Student: The target is a tRNA ligase phosphodiesterase domain-containing protein from Alteromonas.

Target sequence: MAYSCYLVKPEQIKRIASPVHCNHFMHHITVDFGIPNNSPLPSNPNNVQVIGVASDDKAQALVVSVDGKKERSNGQVFHITVSTADNVKPVYSNRLLESGYTPINPINIDVEPSFVNW

Starting minibinder: MSEEEREREMKRIVREKMEEILKRKGLELLSVEPLPDRHFVVRYSRNGRREALFLRLPSKDRLKPEPFP

Folding the sequences together gives this model.
Amino acid sequence: MAYSCYLVKPEQIKRIASPVHCNHFMHHITVDFGIPNNSPLPSNPNNVQVIGVASDDKAQALVVSVDGKKERSNGQVFHITVSTADNVKPVYSNRLLESGYTPINPINIDVEPSFVNW
Amino acid sequence: MSEEEREREMKRIVREKMEEILKRKGLELLSVEPLPDRHFVVRYSRNGRREALFLRLPSKDRLKPEPFP
Repeated sequence: MAYSCYLVKPEQIKRIASPVHCNHFMHHITVDFGIPNNSPLPSNPNNVQVIGVASDDKAQALVVSVDGKKERSNGQVFHITVSTADNVKPVYSNRLLESGYTPINPINIDVEPSFVNW
Repeated sequence: MSEEEREREMKRIVREKMEEILKRKGLELLSVEPLPDRHFVVRYSRNGRREALFLRLPSKDRLKPEPFP
């Protein structure tokens, strides 16, 4: 079982948002989850931007556009989990973002396409 | 020992262990990079294809993969 993603460096993300919860992430953007181990890498995007922020008492996430697209193939919003409270998994960010987000002036970030096995 | 020295030592340990594990699987270690909260991203090659895994160093003697879907 695997997923495709864009790897990000946490120091880029820390310049945009300071973690407010105790568990820190800031290291990837999921593209396609639950794909075959022989699936292709995502292509290198031309432009990846942080375009929004969201937070609640459980999680903190940044909303991302990839070449102008806000949604990955399953309709969920591209995002970077910044931090979560104790006992909260990063997948909760999808629930957080169902409630919307606060738009920000777009900020370009550098990413690395990758394929993650577990 | 400073925090920077501990991080460098932990990275060295993870690199050594992962190189051995990956080599036994026919894989080539490319890099080990630290992440927050004692996690690491390990990049490796499988038949020329670049892949990654995330792992945590939870205790002195064990590595645990951490999926972050």

However plausible they seem, all structures and binding effects here are computed, not measured.

The first step makes Glu33→Trp and Arg49→Trp on the binder's first and third strands. What do they replace, and what happens?

Tutor: Glu33 forms a salt bridge with target Lys9, while Arg49 hydrogen-bonds to the target's Ser39 backbone and rests against its Phe115. The variant underperforms badly in silico, so the starting design remains the parent, the best so far on which each step builds. No reliable bound arrangement emerges. Rigid tryptophans are probably poor substitutes for these flexible, charged side chains, though either could be responsible.

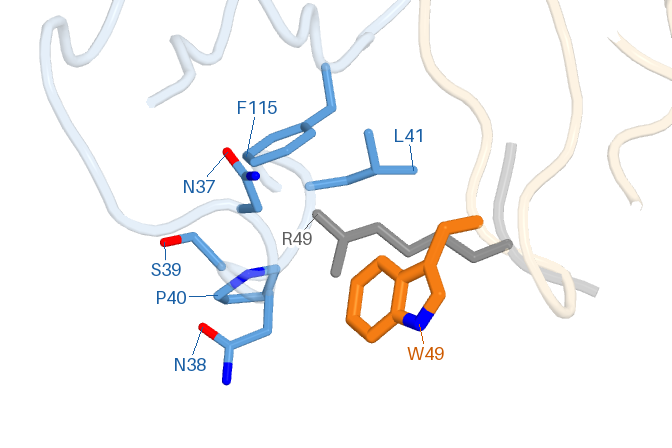
Arg49→Trp near target Ser39 and Phe115, with the old side chain gray, the new one orange and target residues blue. Dashes in these pictures mark polar contacts in a single prediction; a bond that most other predictions lack is treated as absent in the text.

Student: What about Arg49→Gln with Pro69→Ile? Pro69 ends the binder's tail and touches target Phe33.

Tutor: The modelled interface deteriorates sharply, leaving the binder's placement uncertain. Glutamine lacks arginine's reach and charge, and isoleucine lacks proline's constraining ring; either loss may matter.

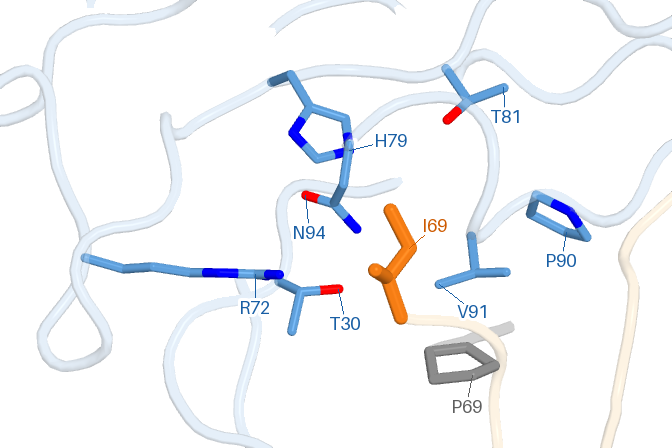
Pro69→Ile with target Thr30, Pro90 and Val91.

Student: Next come Arg43→Met on the second strand and Phe68→Tyr in the tail.

Tutor: Arg43 lies against target Glu112 and forms a salt bridge with it. Phe68 nestles among the target's Phe25, His27 and Pro90, its backbone hydrogen-bonding to His28. These edits are predicted to diminish binding greatly, and there is no dependable complex to inspect. Methionine cannot pair with a negative charge, and tyrosine's hydroxyl may be costly to bury.

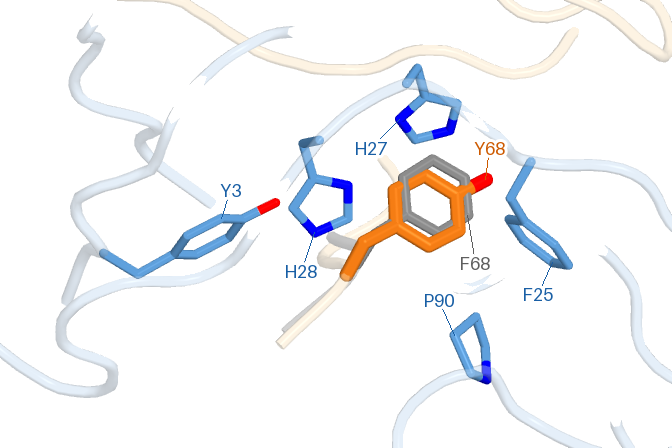
Phe68→Tyr among target Phe25, His27 and Pro90.

Student: And Phe68→Ala with Arg50→Leu, where the third-strand arginine only grazes target Leu41?

Tutor: This pair underperforms in silico, with no trustworthy docking. Alanine removes the ring that fills the space beside target Phe25, a plausible cause, although the leucine may contribute.

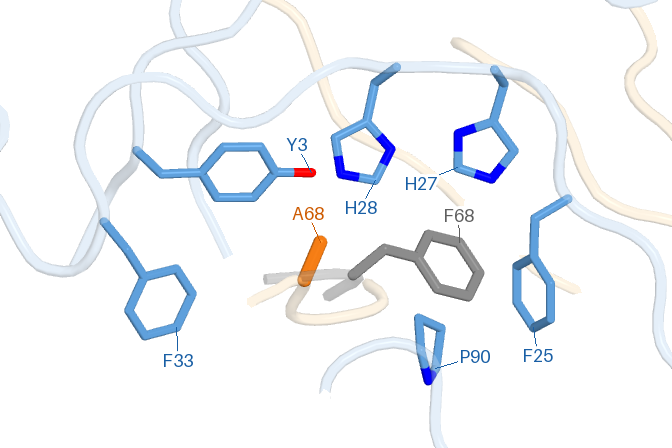
Phe68→Ala beside target Phe25, His27 and Pro90.

Student: How do the loop edits Asp37→Asn and Leu63→Ile fare? Asp37 touches target His24 and hydrogen-bonds to its backbone, while Leu63 has no lasting partner.

Tutor: Predicted binding is essentially unchanged, and the parent stays. Asn37 trades the His24 contacts for packing against target Asn23, and Ile63 remains uninvolved. A negative charge at binder position 37 therefore seems dispensable.

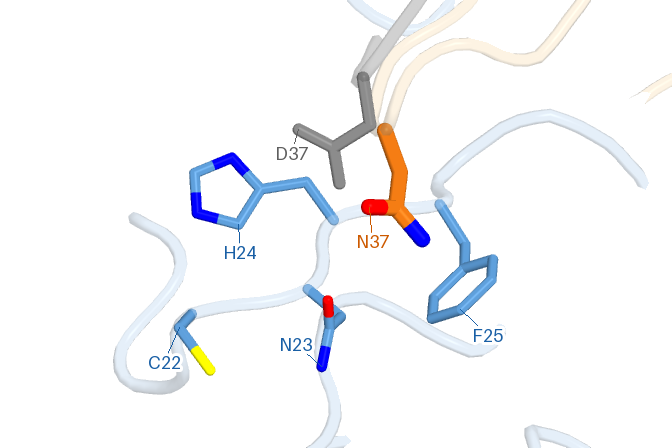
Asp37→Asn beside target Asn23 and His24.

Student: What happens with Ala52→Tyr and Phe54→Leu on the third strand?

Tutor: Ala52 pairs backbone to backbone with target Phe115 and Asn117, as neighboring strands do in a sheet. Phe54 sits against target Leu7, His27, His28 and Val116. The modelled interface deteriorates severely, and no clear binding mode remains. A bulky tyrosine might push the paired strands apart, while leucine might underfill the space occupied by the flat aromatic ring.

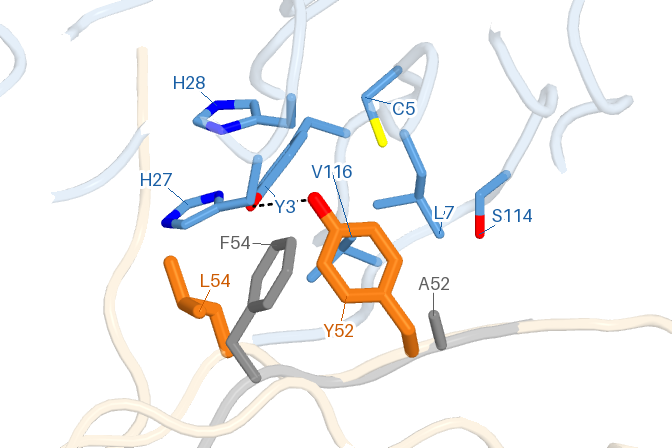
Ala52→Tyr and Phe54→Leu near target Leu7, His27, His28 and Val116.

Student: Consider Val41→Ala and Leu53→Gln. Second-strand Val41 meets target Leu7, and third-strand Leu53 just brushes target Val116 and Asn117.

Tutor: Together they are predicted to diminish binding drastically. The binder cannot be placed with confidence. Both edits remove hydrophobic surface, which could weaken the interface or the binder's own fold.

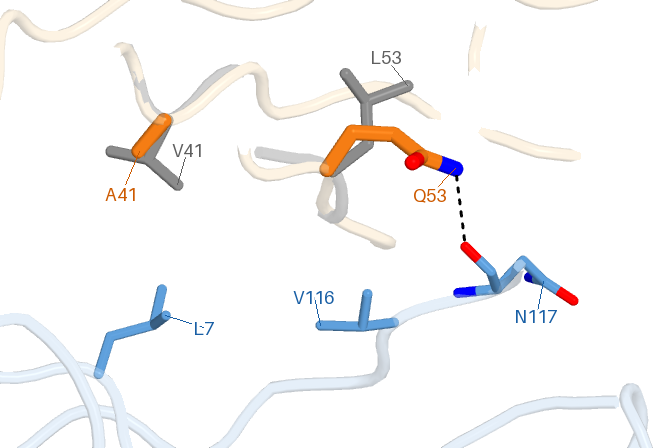
Leu53→Gln and Val41→Ala with target Leu7, Val116 and Asn117.

Student: What of Asp37→Thr and Phe68→Thr, at the contacts with target His24 and the Phe25 patch?

Tutor: The design underperforms the parent in silico. Thr37 keeps the His24 interactions and adds target Asn23. Thr68 touches target His28 and Pro90 and bonds through its backbone to Thr30, but leaves Phe25 and His27. Binder Glu33 and Val41 also lose their partners. Since position 37 stays engaged, the missing ring is the likelier cause.

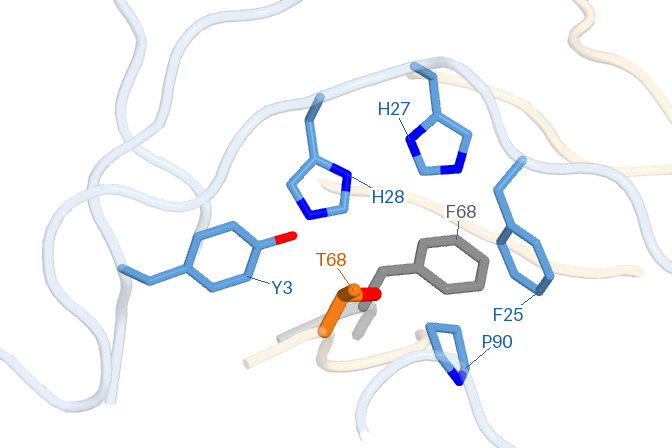
Phe68→Thr near target Phe25, His27, His28 and Pro90.

Student: The next step is Glu19→Gly with Arg43→Lys. Glu19, in the binder's helix, has no persistent target contact, and Arg43 pairs with target Glu112.

Tutor: This variant outperforms the parent in silico, so both edits carry forward. Lys43 keeps the salt bridge but loses the packing and sits near the like charge of target Lys9. Binder Arg49 gains a hydrogen bond to the target's Asn37 backbone. These mixed changes don't clearly explain the gain, and neither edit can be credited alone.

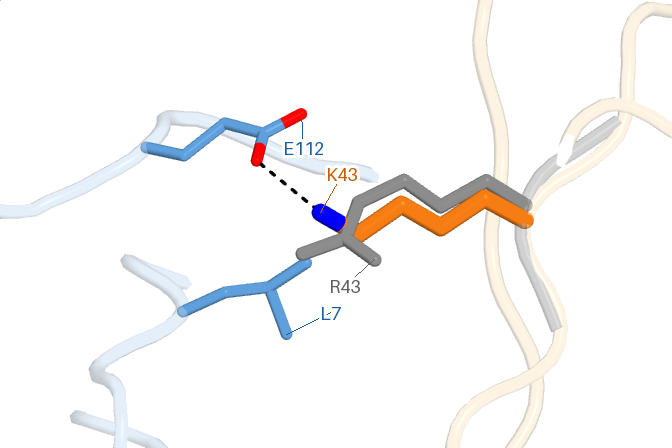
Arg43→Lys with target Leu7 and Glu112.

Student: From that parent, what do Lys43→Arg and Arg49→Trp do? Lys43 bridges to target Glu112, and Arg49 contacts target Asn37, Ser39 and Phe115.

Tutor: They are predicted to diminish binding steeply, and no convincing complex forms. The starting design accommodates Arg43, so suspicion falls on tryptophan, which probably cannot reproduce arginine's hydrogen bonds to the target loop.

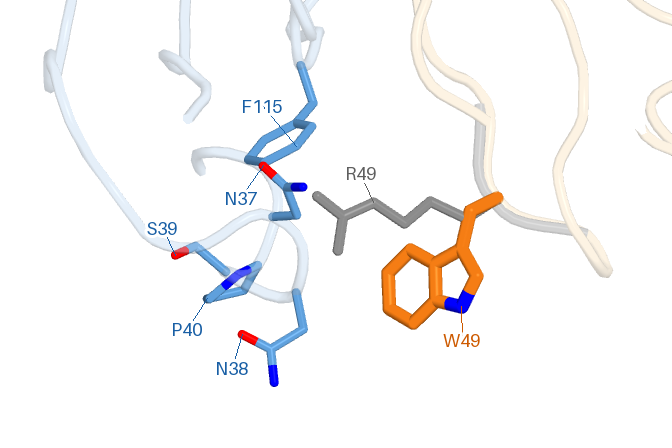
Arg49→Trp laid onto the parent's pose, near target Asn37, Ser39 and Phe115.

Student: Suppose Lys43→Arg comes instead with Pro65→Ile, at a tail position with no regular target partner.

Tutor: The modelled interface improves greatly, making this the new parent. Arg43 again adds packing to its salt bridge with target Glu112, while Ile65 only skims target Trp118. Binder Leu53 now meets Trp118 and binder Pro69 reaches target Tyr3, although binder Tyr44 and Glu51 lose hydrogen bonds to target Asn117. Removing a proline may let the tail settle more snugly, but that edit is never tested alone.

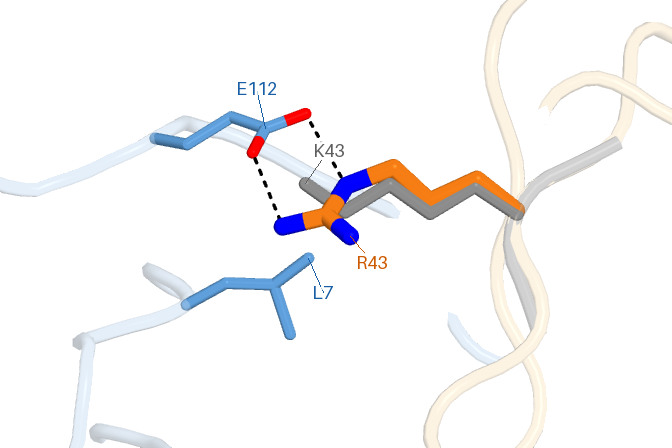
Lys43→Arg beside target Leu7 and Glu112.

Student: How about Lys25→Arg in the helix and Pro67→Arg in the tail?

Tutor: Lys25 has no stable contact, whereas Pro67 leans on target Trp118 and bonds through its backbone to target Tyr3. The variant roughly ties in silico and is not kept. Arg67 touches Tyr3 and hydrogen-bonds to the backbones of target Met1 and Trp118. Binder Arg25, Ile21, Leu22 and Tyr44 gather around Trp118. However, binder Arg49 loses its bond to target Asn37, and binder Arg50 loses a salt bridge the parent makes with target Glu112. The gains and losses may cancel.

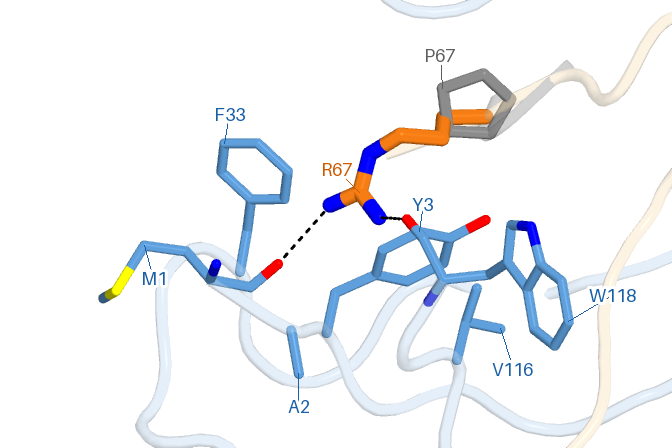
Pro67→Arg near target Met1, Tyr3 and Trp118.

Student: And Pro67→Arg with Pro69→Gln, replacing the terminal proline that lies against target Tyr3 and Phe33?

Tutor: Here the modelled interface deteriorates. Arg67 again bonds to target Met1 and Trp118, and Gln69 touches target Phe33 and Val91, but neither holds Tyr3. Binder Phe68 and Arg49 lose hydrogen bonds to target His28 and Asn37, respectively. New helix contacts with Trp118 apparently cannot offset a less well seated tail.

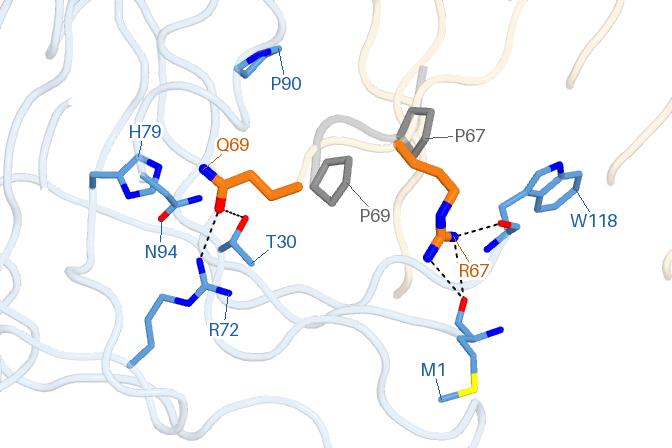
Pro69→Gln and Pro67→Arg with target Met1, Thr30, Pro90 and Trp118.

Student: What if Pro69→Gln accompanies Phe68→Tyr? The parent's Phe68 occupies the target's Phe25 patch, with backbone bonds to target Tyr3 and His28.

Tutor: That combination underperforms by a wide margin in silico. Tyr68 keeps the ring contacts and the His28 bond, and Gln69 again meets target Phe33 and Val91, yet both positions lose Tyr3. That loss may contribute, though the contacts hardly explain so large a drop.

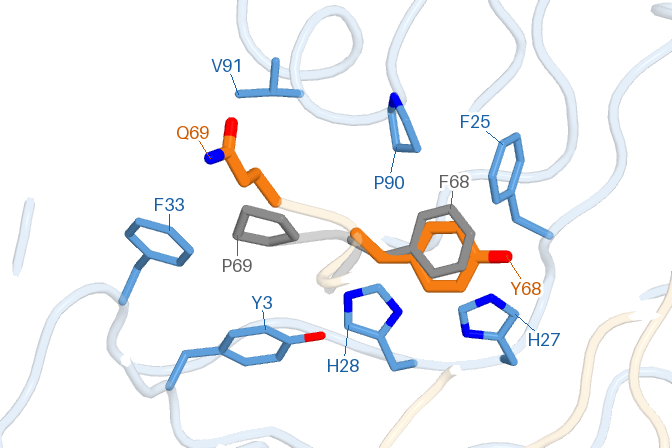
Phe68→Tyr and Pro69→Gln among target Tyr3, Phe25, Phe33 and Val91.

Student: What do Pro67→Val and Pro69→Leu do, where the prolines meet target Tyr3, Trp118 and Phe33?

Tutor: They are predicted to diminish binding substantially. Val67 retains Trp118, while Leu69 touches target Phe33 and Val91 and bonds through its backbone to Thr30. Despite some added contacts elsewhere, both lose Tyr3, and binder Arg43 stops packing against target Glu112. Hydrophobicity alone seems insufficient; proline's rigidity probably shapes this tail.

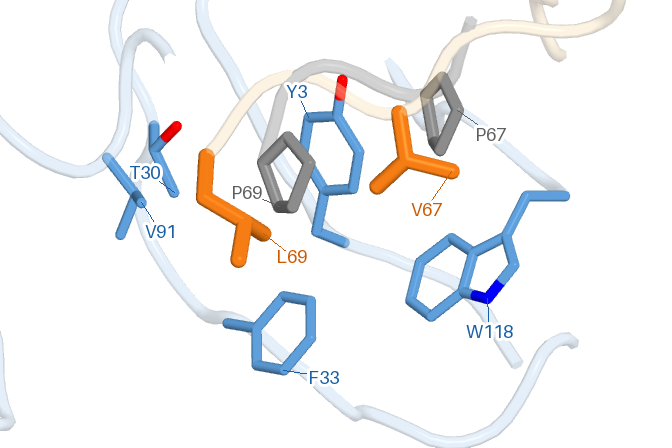
Pro69→Leu and Pro67→Val near target Tyr3, Phe33 and Trp118.

Student: Then Phe68→Tyr with Pro69→His, at the contacts with target Phe25, Tyr3 and Phe33?

Tutor: The variant underperforms in silico. Tyr68 preserves phenylalanine's contacts, but His69 leaves Tyr3 and Phe33 for target Val91. Binder Pro36 gains target Met26, while binder Arg43 loses its packing against target Glu112. Losing the proline's fit against aromatic rings is a likely cost, though tyrosine may share the blame.

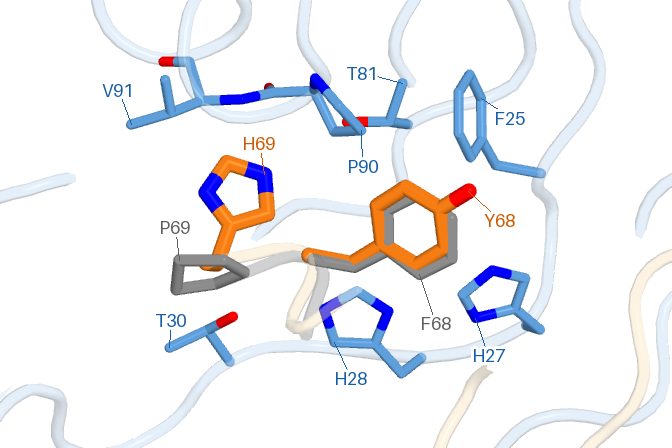
Phe68→Tyr and Pro69→His with target Phe25, His27, Pro90 and Val91.

Student: And Phe54→Gln with Phe68→Val? Both rings touch target His27, with Phe54 also against target Leu7, His28 and Val116.

Tutor: The modelled interface deteriorates dramatically, with no credible bound position. Polar glutamine and small valine presumably cannot cover the surfaces those rings bury.

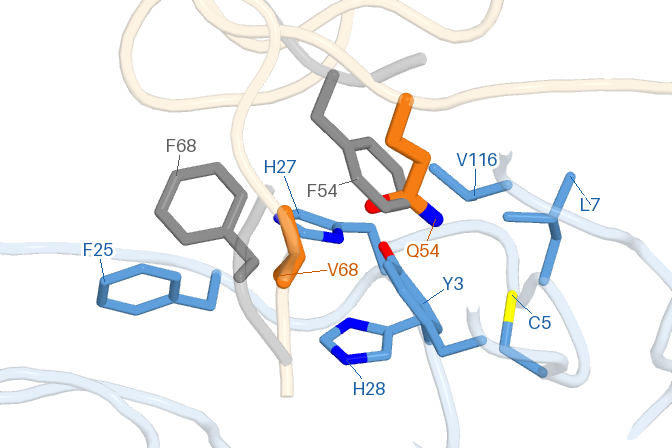
Phe68→Val and Phe54→Gln near target Leu7, Phe25, His27 and Val116.

Student: Which design is best overall?

Tutor: The one carrying Glu19→Gly and Pro65→Ile, with position 43 back at arginine. It far outperforms the starting design in silico, and its interface is confidently predicted.

Its sequence: MSEEEREREMKRIVREKMGEILKRKGLELLSVEPLPDRHFVVRYSRNGRREALFLRLPSKDRLKIEPFP

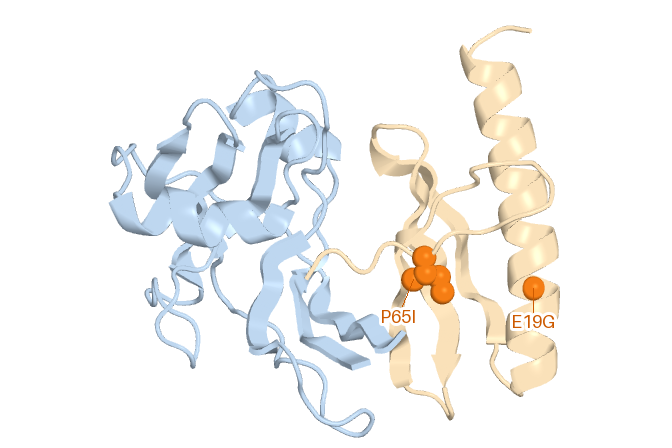
The whole final complex, with the target pale blue, the binder pale orange and side chains that differ from the start as orange spheres.

Student: So what does this target want from a binder?

Tutor: The predictions favor phenylalanines at binder positions 54 and 68, flanking target His27, and a small residue at 52, whose backbone pairs with target Phe115. They favor arginine at 49 for the target's Asn37 to Ser39 backbone, and positive side chains at 43 and 50 near its Glu112. Binder Leu35 and Pro36 cover target Pro10, and binder Leu53 meets target Trp118. Position 37 appears to accept aspartate or asparagine.

In the tail, the favored pattern is isoleucine at 65 with prolines at 67 and 69, holding target Tyr3. The predictions argue against tryptophan at 49, shrinking either phenylalanine or making it more polar, stripping hydrophobic side chains from the strands, and replacing Pro69. Because the edits come in pairs, these preferences for single positions remain inferences.